Reading mutations in a nanobody against a DUF3168 protein

The target is a DUF3168 domain-containing protein from Streptosporangiaceae: MSHIADADPIPAAIAHLSADPELTAKLGGPGRVGAAHRPPYPRLRVRPAVGGTEDLRTHRVGVPLRLEALDSLERPVGEERLKRIIHLALAVLAALPEIPLEPGEPIITEVTSSGGGPVPEADGRLRWIGNALIAAHPG

The binder is a nanobody that starts as: QLQLVESGGGLVQAGGSMRLSCAASGSSTSIWMGWHRQAPGKQRELVAAIHDGLIIYDDSVKGRFTISRDNTKNTVYLQMNSLKVEDTAVYYCARTVLEGGDIEQYWGQGTQVTVSS

Computed backbone of the complex, before any changes:
Amino acid sequence: MSHIADADPIPAAIAHLSADPELTAKLGGPGRVGAAHRPPYPRLRVRPAVGGTEDLRTHRVGVPLRLEALDSLERPVGEERLKRIIHLALAVLAALPEIPLEPGEPIITEVTSSGGGPVPEADGRLRWIGNALIAAHPG
Amino acid sequence: QLQLVESGGGLVQAGGSMRLSCAASGSSTSIWMGWHRQAPGKQRELVAAIHDGLIIYDDSVKGRFTISRDNTKNTVYLQMNSLKVEDTAVYYCARTVLEGGDIEQYWGQGTQVTVSS
């Protein structure tokens, strides 16, 4: 009945972020993109943020994503590399409306983004924040 | 279950060559497949990875190592030439897979490569 559940762009966003060779190299290898905050670091954490929209009539969604470039406590890569990771990730997301998507993936119509900045964690590690809003509907 | 079966490895003299292979059971949903290595007292580090024709090499192995993939056998290979003593490490095969909307990484058991002078 409702098609809004098929509008979720997060899995597609994660897949494209994970497949980007420049971002993957800057992260230090594959397997460093996802929702988790765990080794290996550096790592790109991608989570939905509060304040999304859902239009049940049109099946359109607006999904705010919070991006965090997370560092190692023991061997930090440093602020400039974390910032670059975020900028590369935002560039990947910004390109999503122009990429032909696979059957079953939602249609991404717009991405607006901004860089946040450095934010310390409770244990003193630095992280770099980015924000994106992804507009999508079922394919 | 996803399994990674590594083969190759062993002892080789500096300047020599060795080929590692890693066969993965299952899924067509792999994003990256490749190799990491861990020397004693060091962190596990990327050596090479391949996805859909795209290749990443660590700078320390560029020009000496070649990664390739045989999709009909779901197998990745690492040809290691001009081996140096500092290439001594346990080499781990790895693959990333999209599962349930998130990225999971799977590892082989590792194979020892020892380069003697």
């Amino acid at each position: 009945m409702s098609h809004i559940a098929d509008a979720d762009p997060i899995p597609a966003a994660i897949a494209h972020l994970s497949a980007d060779p420049e971002l993957t190299a800057k992260l230090g290898g594959p397997g460093r993109v996802g929702a988790a905050h765990r080794p290996p670091y550096p790592r790109l954490r991608v989570r939905p943020a509060v304040g999304g929209t859902e239009d049940l009539r049109t099946h359109r969604v607006g999904v705010p994503l919070r991006l965090e470039a997370l560092d190692s406590l023991e061997r930090p890569v440093g602020e400039e590399r974390l910032k670059r990771i975020i900028h590369l990730a935002l560039a990947v997301l910004a390109a999503l409306p122009e990429i032909p998507l696979e059957p079953g993936e939602p249609i991404i119509t717009e991405v607006t983004s901004s860089g946040g900045g450095p934010v310390p964690e409770a244990d003193g590690r630095l992280r770099w924040i980015g924000n994106a809003l992804i507009a999508a509907h079922p394919g | 279950q996803l399994q990674l079966v590594e083969s190759g490895g062993g002892l080789v003299q500096a300047g020599g060559s060795m080929r590692l292979s890693c066969a993965a059971s299952g899924s067509s949903t792999s994003i990256w497949m490749g190799w990491h290595r861990q020397a004693p007292g060091k962190q596990r580090e990327l050596v090479a990875a391949i996805h859909d024709g795209l290749i990443i090499y660590d700078d320390s192995v560029k020009g000496r190592f070649t990664i390739s993939r045989d999709n009909t056998k779901n197998t990745v290979y690492l040809q290691m030439n001009s081996l140096k003593v500092e290439d001594t490490a346990v080499y781990y095969c790895a693959r990333t897979v999209l599962e349930g909307g998130d990225i999971e990484q799977y590892w082989g058991q590792g194979t020892q490569v020892t380069v003697s002078s």

Numbering runs sequentially along each chain, not by an antibody scheme. The binder's CDR1 and CDR2 cover a helical patch around target S18, A19, P21 and T24 and reach a loop at P30, while CDR3 meets target I14, S18, P30 and A35. All structures and binding changes here are computed, and none is confirmed by measurement. Each trial mutates the running best, initially the starting design.

Q: What is the binding consequence of I56Y, T96Y and D102E?

A: Predicted binding is greatly reduced. In the starting binder, I56 rests on target T24 and A25, T96 touches P30, and D102 hydrogen-bonds to the A35 backbone. All three side chains grow, but the variant has no reliable pose to reveal a cause.

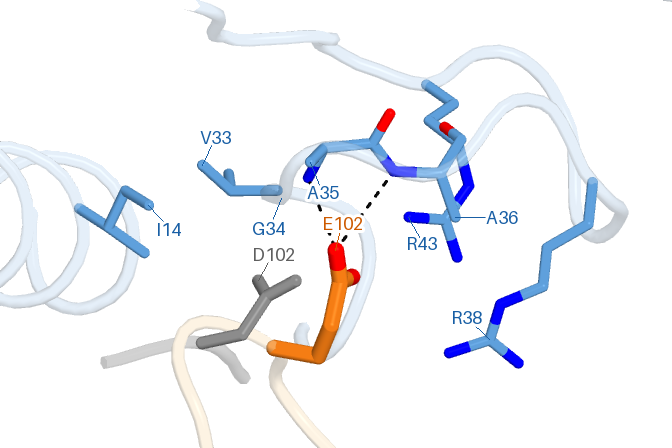
D102E near target A35, R38 and R43, with the old side chain gray, the new orange and target residues blue. Each close-up shows one of several predicted models, with close polar atoms joined by dashes; only those that persist from model to model count as bonds in the text.

Q: Which way does binding move with I56W, T96N and I103Y?

A: Sharply downward, in the prediction. Binder I103 lies against target I14 and S18. Aromatic rings here and at 56 may crowd the helical patch, though the complex is too uncertain to tell.

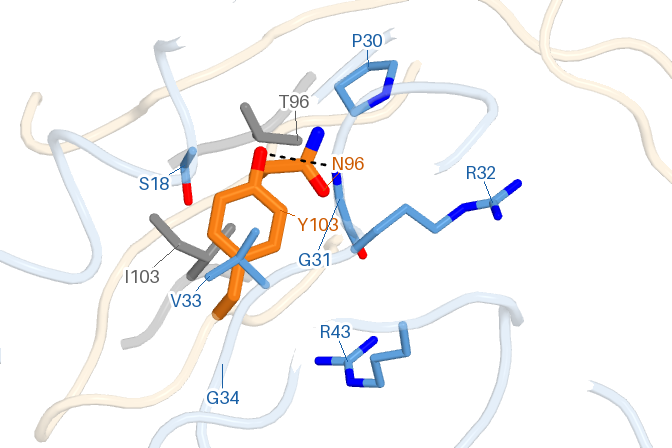
I103Y and T96N near target S18, P30 and G31.

Q: Should I expect A49V, I56F and T96M to leave binding intact?

A: Expect a large change for the worse. Binder A49 and T96 both touch target P30, and enlarging them along with I56 yields no dependable placement. The starting design remains the running best.

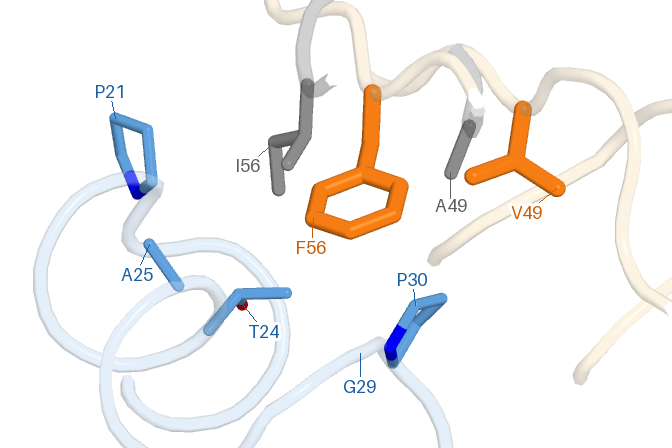
I56F and A49V near target T24, A25 and P30.

Q: How do T96Y, G101Y and D102E affect the bound state?

A: The modelled bound state is greatly stabilised, and all three CDR3 mutations are carried forward. Where glycine only grazed the target, Y101 hydrogen-bonds to target D8, covers I10 and P11, and pairs backbones with A35. Binder E102, one carbon longer than aspartate, keeps its bond to target A35, adds one to A36, and forms salt bridges with R38 and R43. Binder Y96 spans target P30 and G31. The first trial shares two of these mutations, so the difference lies in gaining Y101, keeping I56, or both.

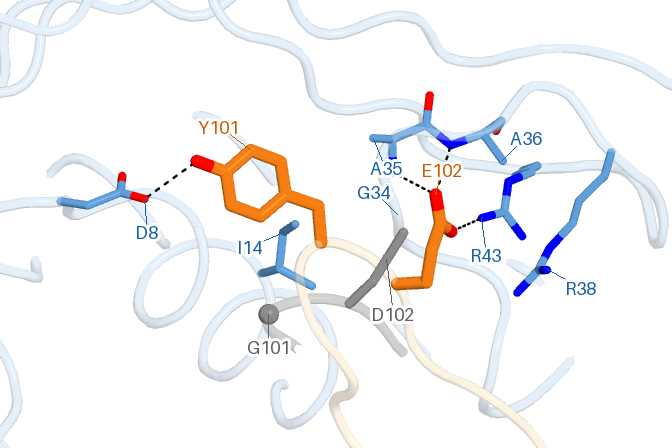
D102E and G101Y near target D8, A35, R38 and R43.

Q: What do A49L, L98I and Y101V mean for binding?

A: Much weaker predicted binding, with a shifted pose. Binder V101 touches target P11 but loses the bonds to D8 and A35. Binder residue 98 moves from target P11 and I14 to A19, while L49 stays on P30. Valine may be too small to anchor CDR3.

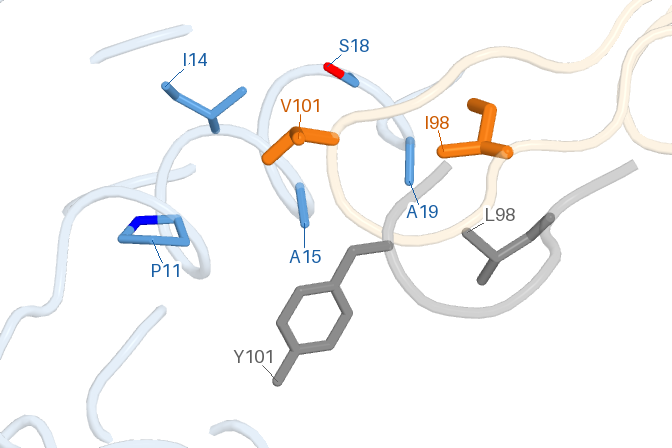
Y101V and L98I near target P11, I14 and A19, with the old binder laid onto the new pose.

Q: In which direction do I31L, Y96R and Y101F take binding?

A: Predicted binding falls steeply, leaving no trustworthy pose. Phenylalanine lacks tyrosine's hydroxyl for bonding to target D8, arginine brings charge beside P30, and leucine reshapes a CDR1 contact with A15, S18 and A19. Any could contribute.

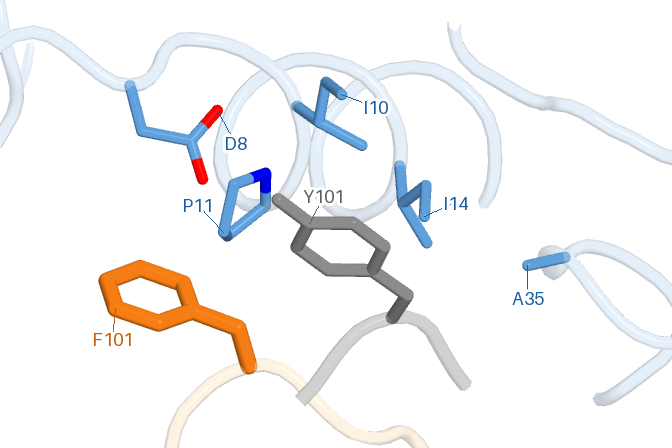
Y101F near target D8 and P11, with the variant laid onto the earlier pose.

Q: Would W32M, L54W and Y96I preserve binding or change it?

A: Change it, much for the worse by prediction. Binder W32 hydrogen-bonds to the target S18 backbone and touches A19, P21, T24 and P30, while binder L54 also meets P21. Methionine's side chain cannot donate that bond, a plausible cost, although the new contacts are unresolved.

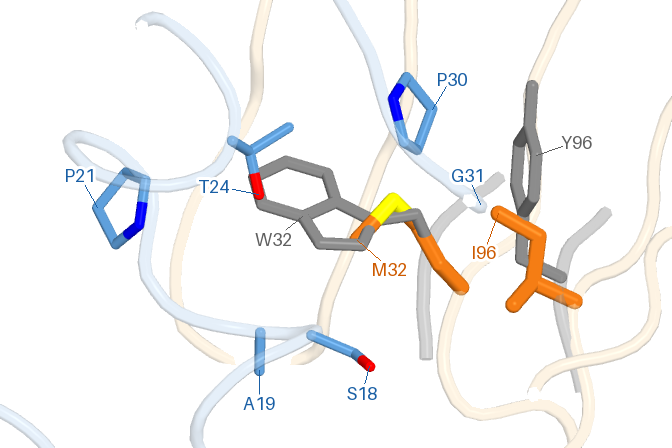
W32M and Y96I near target S18, P21 and P30.

Q: How would you characterise the bound state after I56N, L98Q and Y101E?

A: It is predicted to be destabilised. Binder E101 keeps the backbone pairing with target A35 but puts negative charge beside D8, probably repelling it. Binder N56 only brushes target T24, and Q98 gains a hydrogen bond to the target P11 backbone while leaving I14.

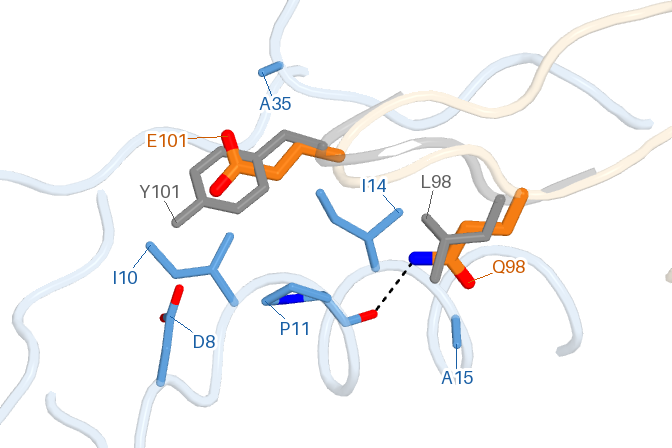
Y101E and L98Q near target D8, P11 and A15.

Q: What happens to binding with I56V, Y96K and Y101W?

A: Computed binding is greatly reduced. Lysine replaces the ring lying on target P30 and G31, valine shortens the side chain at target T24, and tryptophan enlarges the one facing D8. Without a credible pose, contacts cannot explain the loss.

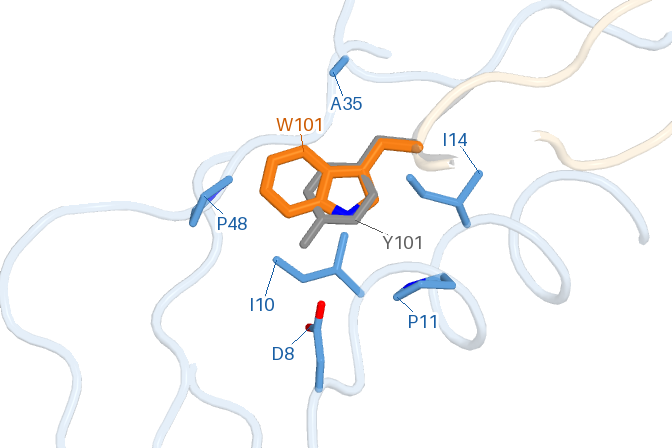
Y101W near target D8, I10 and P48.

Q: Does binding move in either direction with Y101N, E102I and I103N?

A: No clear change is predicted, so the running best stays. Binder N101 loses the bond to target D8 but keeps the A35 backbone pairing, and I102 gives up both salt bridges. Binder N103 adds hydrogen bonds to target S18 and the V33 backbone, which may compensate.

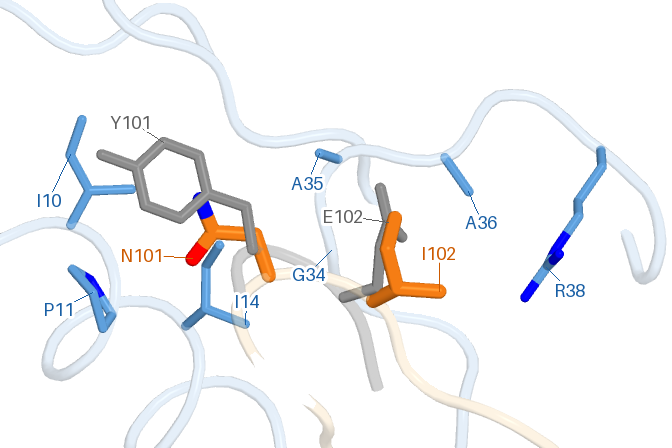
Y101N and E102I near target I14, A35 and A36.

Q: Should I expect A49V, I55T and Y101W to alter binding?

A: Expect a change for the better, and this variant becomes the running best. Binder W101 keeps the bonds to target D8 and A35, while its larger ring adds I14 and P48. Binder V49 still touches target P30, and residue 55 has no steady contact before or after. Tryptophan's wider packing is the likeliest explanation, though it is not isolated, and it does not rescue the earlier I56V and Y96K variant.

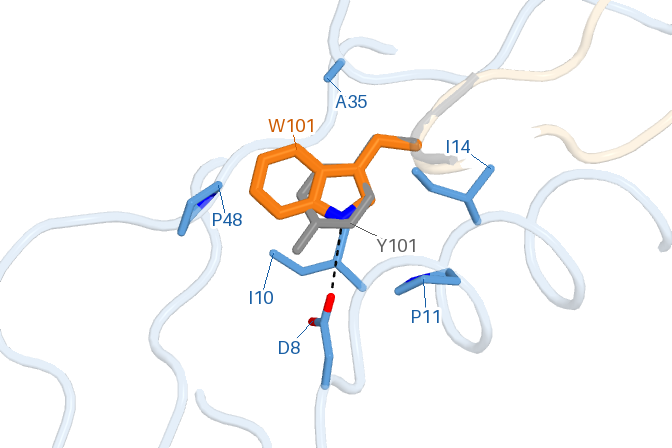
Y101W near target D8, I14, A35 and P48.

Q: What is the impact of S30V, I56Y and W101Y on the bound state?

A: It is destabilised in the model. Binder Y101 still bonds to target D8 but misses P48. Binder Y56 trades target P21 and T24 for G28 and G29, and W32 also loses target P21. Binder residue 30 makes no lasting contact, so poorer packing at the other sites is the probable cause.

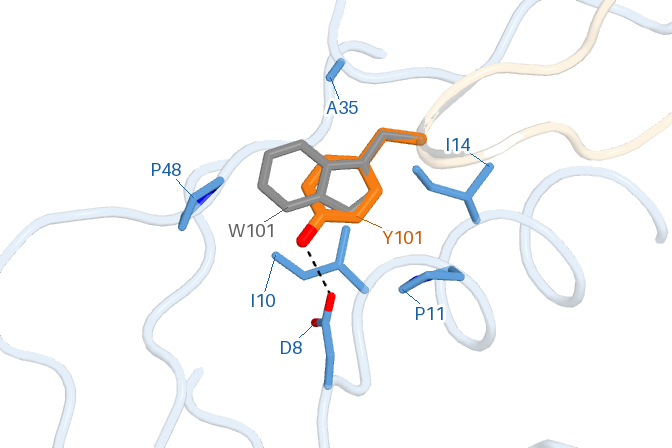
W101Y near target D8, I14 and P48.

Q: How would you summarise binding with V49D, L98V and E102D?

A: Greatly reduced by prediction, with no settled pose. Binder D49 would put charge against nonpolar target P30, V98 offers less reach toward target P11 and I14, and D102 may fall short of the two target arginines.

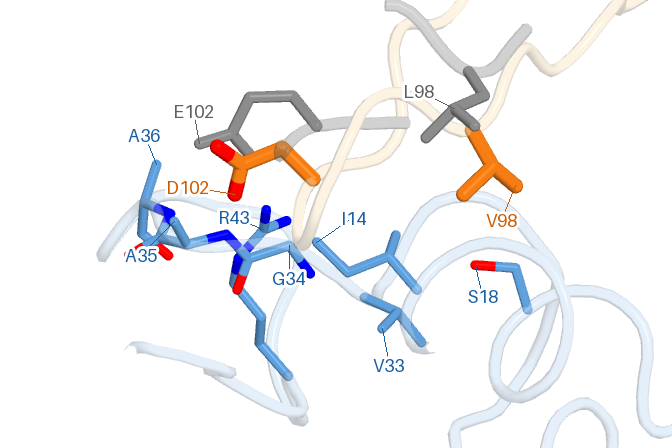
E102D and L98V near target I14, A35 and R43, with the variant laid onto the earlier pose.

Q: Which way do W32S, I56T and E102L send binding?

A: Far downward, as computed. Small polar side chains replace two that cover target P21 and T24, and leucine cannot form salt bridges. The variant cannot be placed reliably, but since an earlier variant tolerates losing binder E102, the lost packing may matter more.

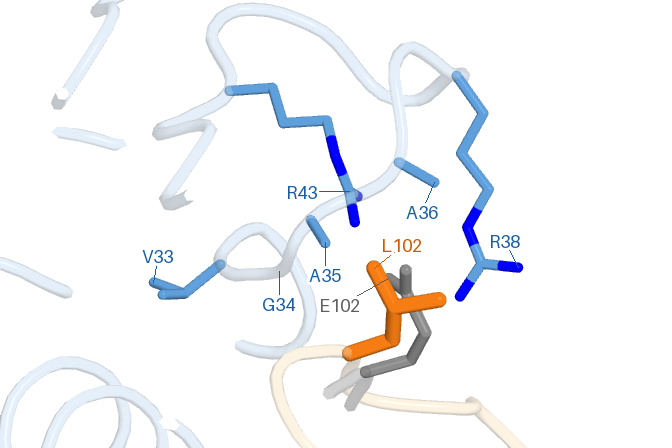
E102L near target R38 and R43, with the variant laid onto the earlier pose.

Q: Do I31M, W32V and Y96R leave binding intact?

A: They are predicted to make it much worse. The binder loses both rings that touch target P30, along with tryptophan's bond to S18, which may be why no convincing complex emerges.

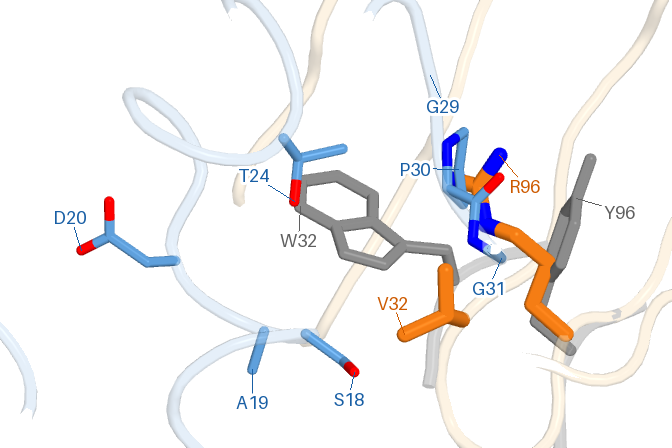
W32V and Y96R near target S18, T24 and P30, with the variant laid onto the earlier pose.

The overall best carries A49V, I55T, T96Y, G101W and D102E, with a confidently modelled interface and far better predicted binding than the start: QLQLVESGGGLVQAGGSMRLSCAASGSSTSIWMGWHRQAPGKQRELVAVIHDGLTIYDDSVKGRFTISRDNTKNTVYLQMNSLKVEDTAVYYCARYVLEGWEIEQYWGQGTQVTVSS

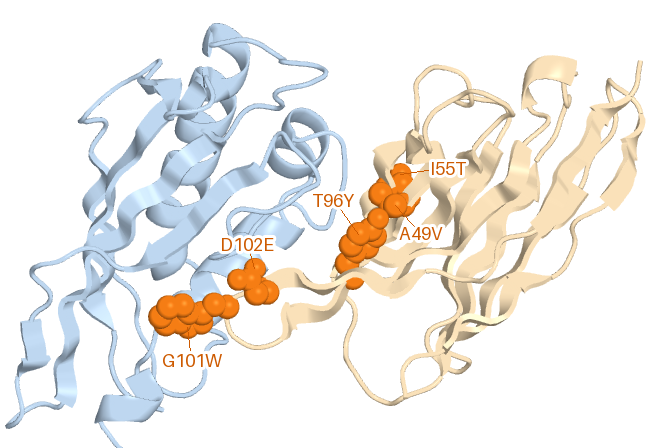
The final complex, with the target pale blue, the binder pale orange and side chains that differ from the start as orange spheres.

The predictions favor a large aromatic hydrogen-bond donor at binder position 101, reaching target D8 while covering I10, P11, I14 and P48. They favor glutamate at 102 for target R38 and R43, although the binder combination N101, I102 and N103 roughly matches Y101, E102 and I103. Around target P30 they favor binder W32, Y96 and a small nonpolar residue at 49, with aliphatic I31, I56 and L98 on the target helices.

Because mutations come in groups, the cautions are inferences: avoid replacing binder W32 or I56, placing charge against target P30, or facing target D8 with an acid.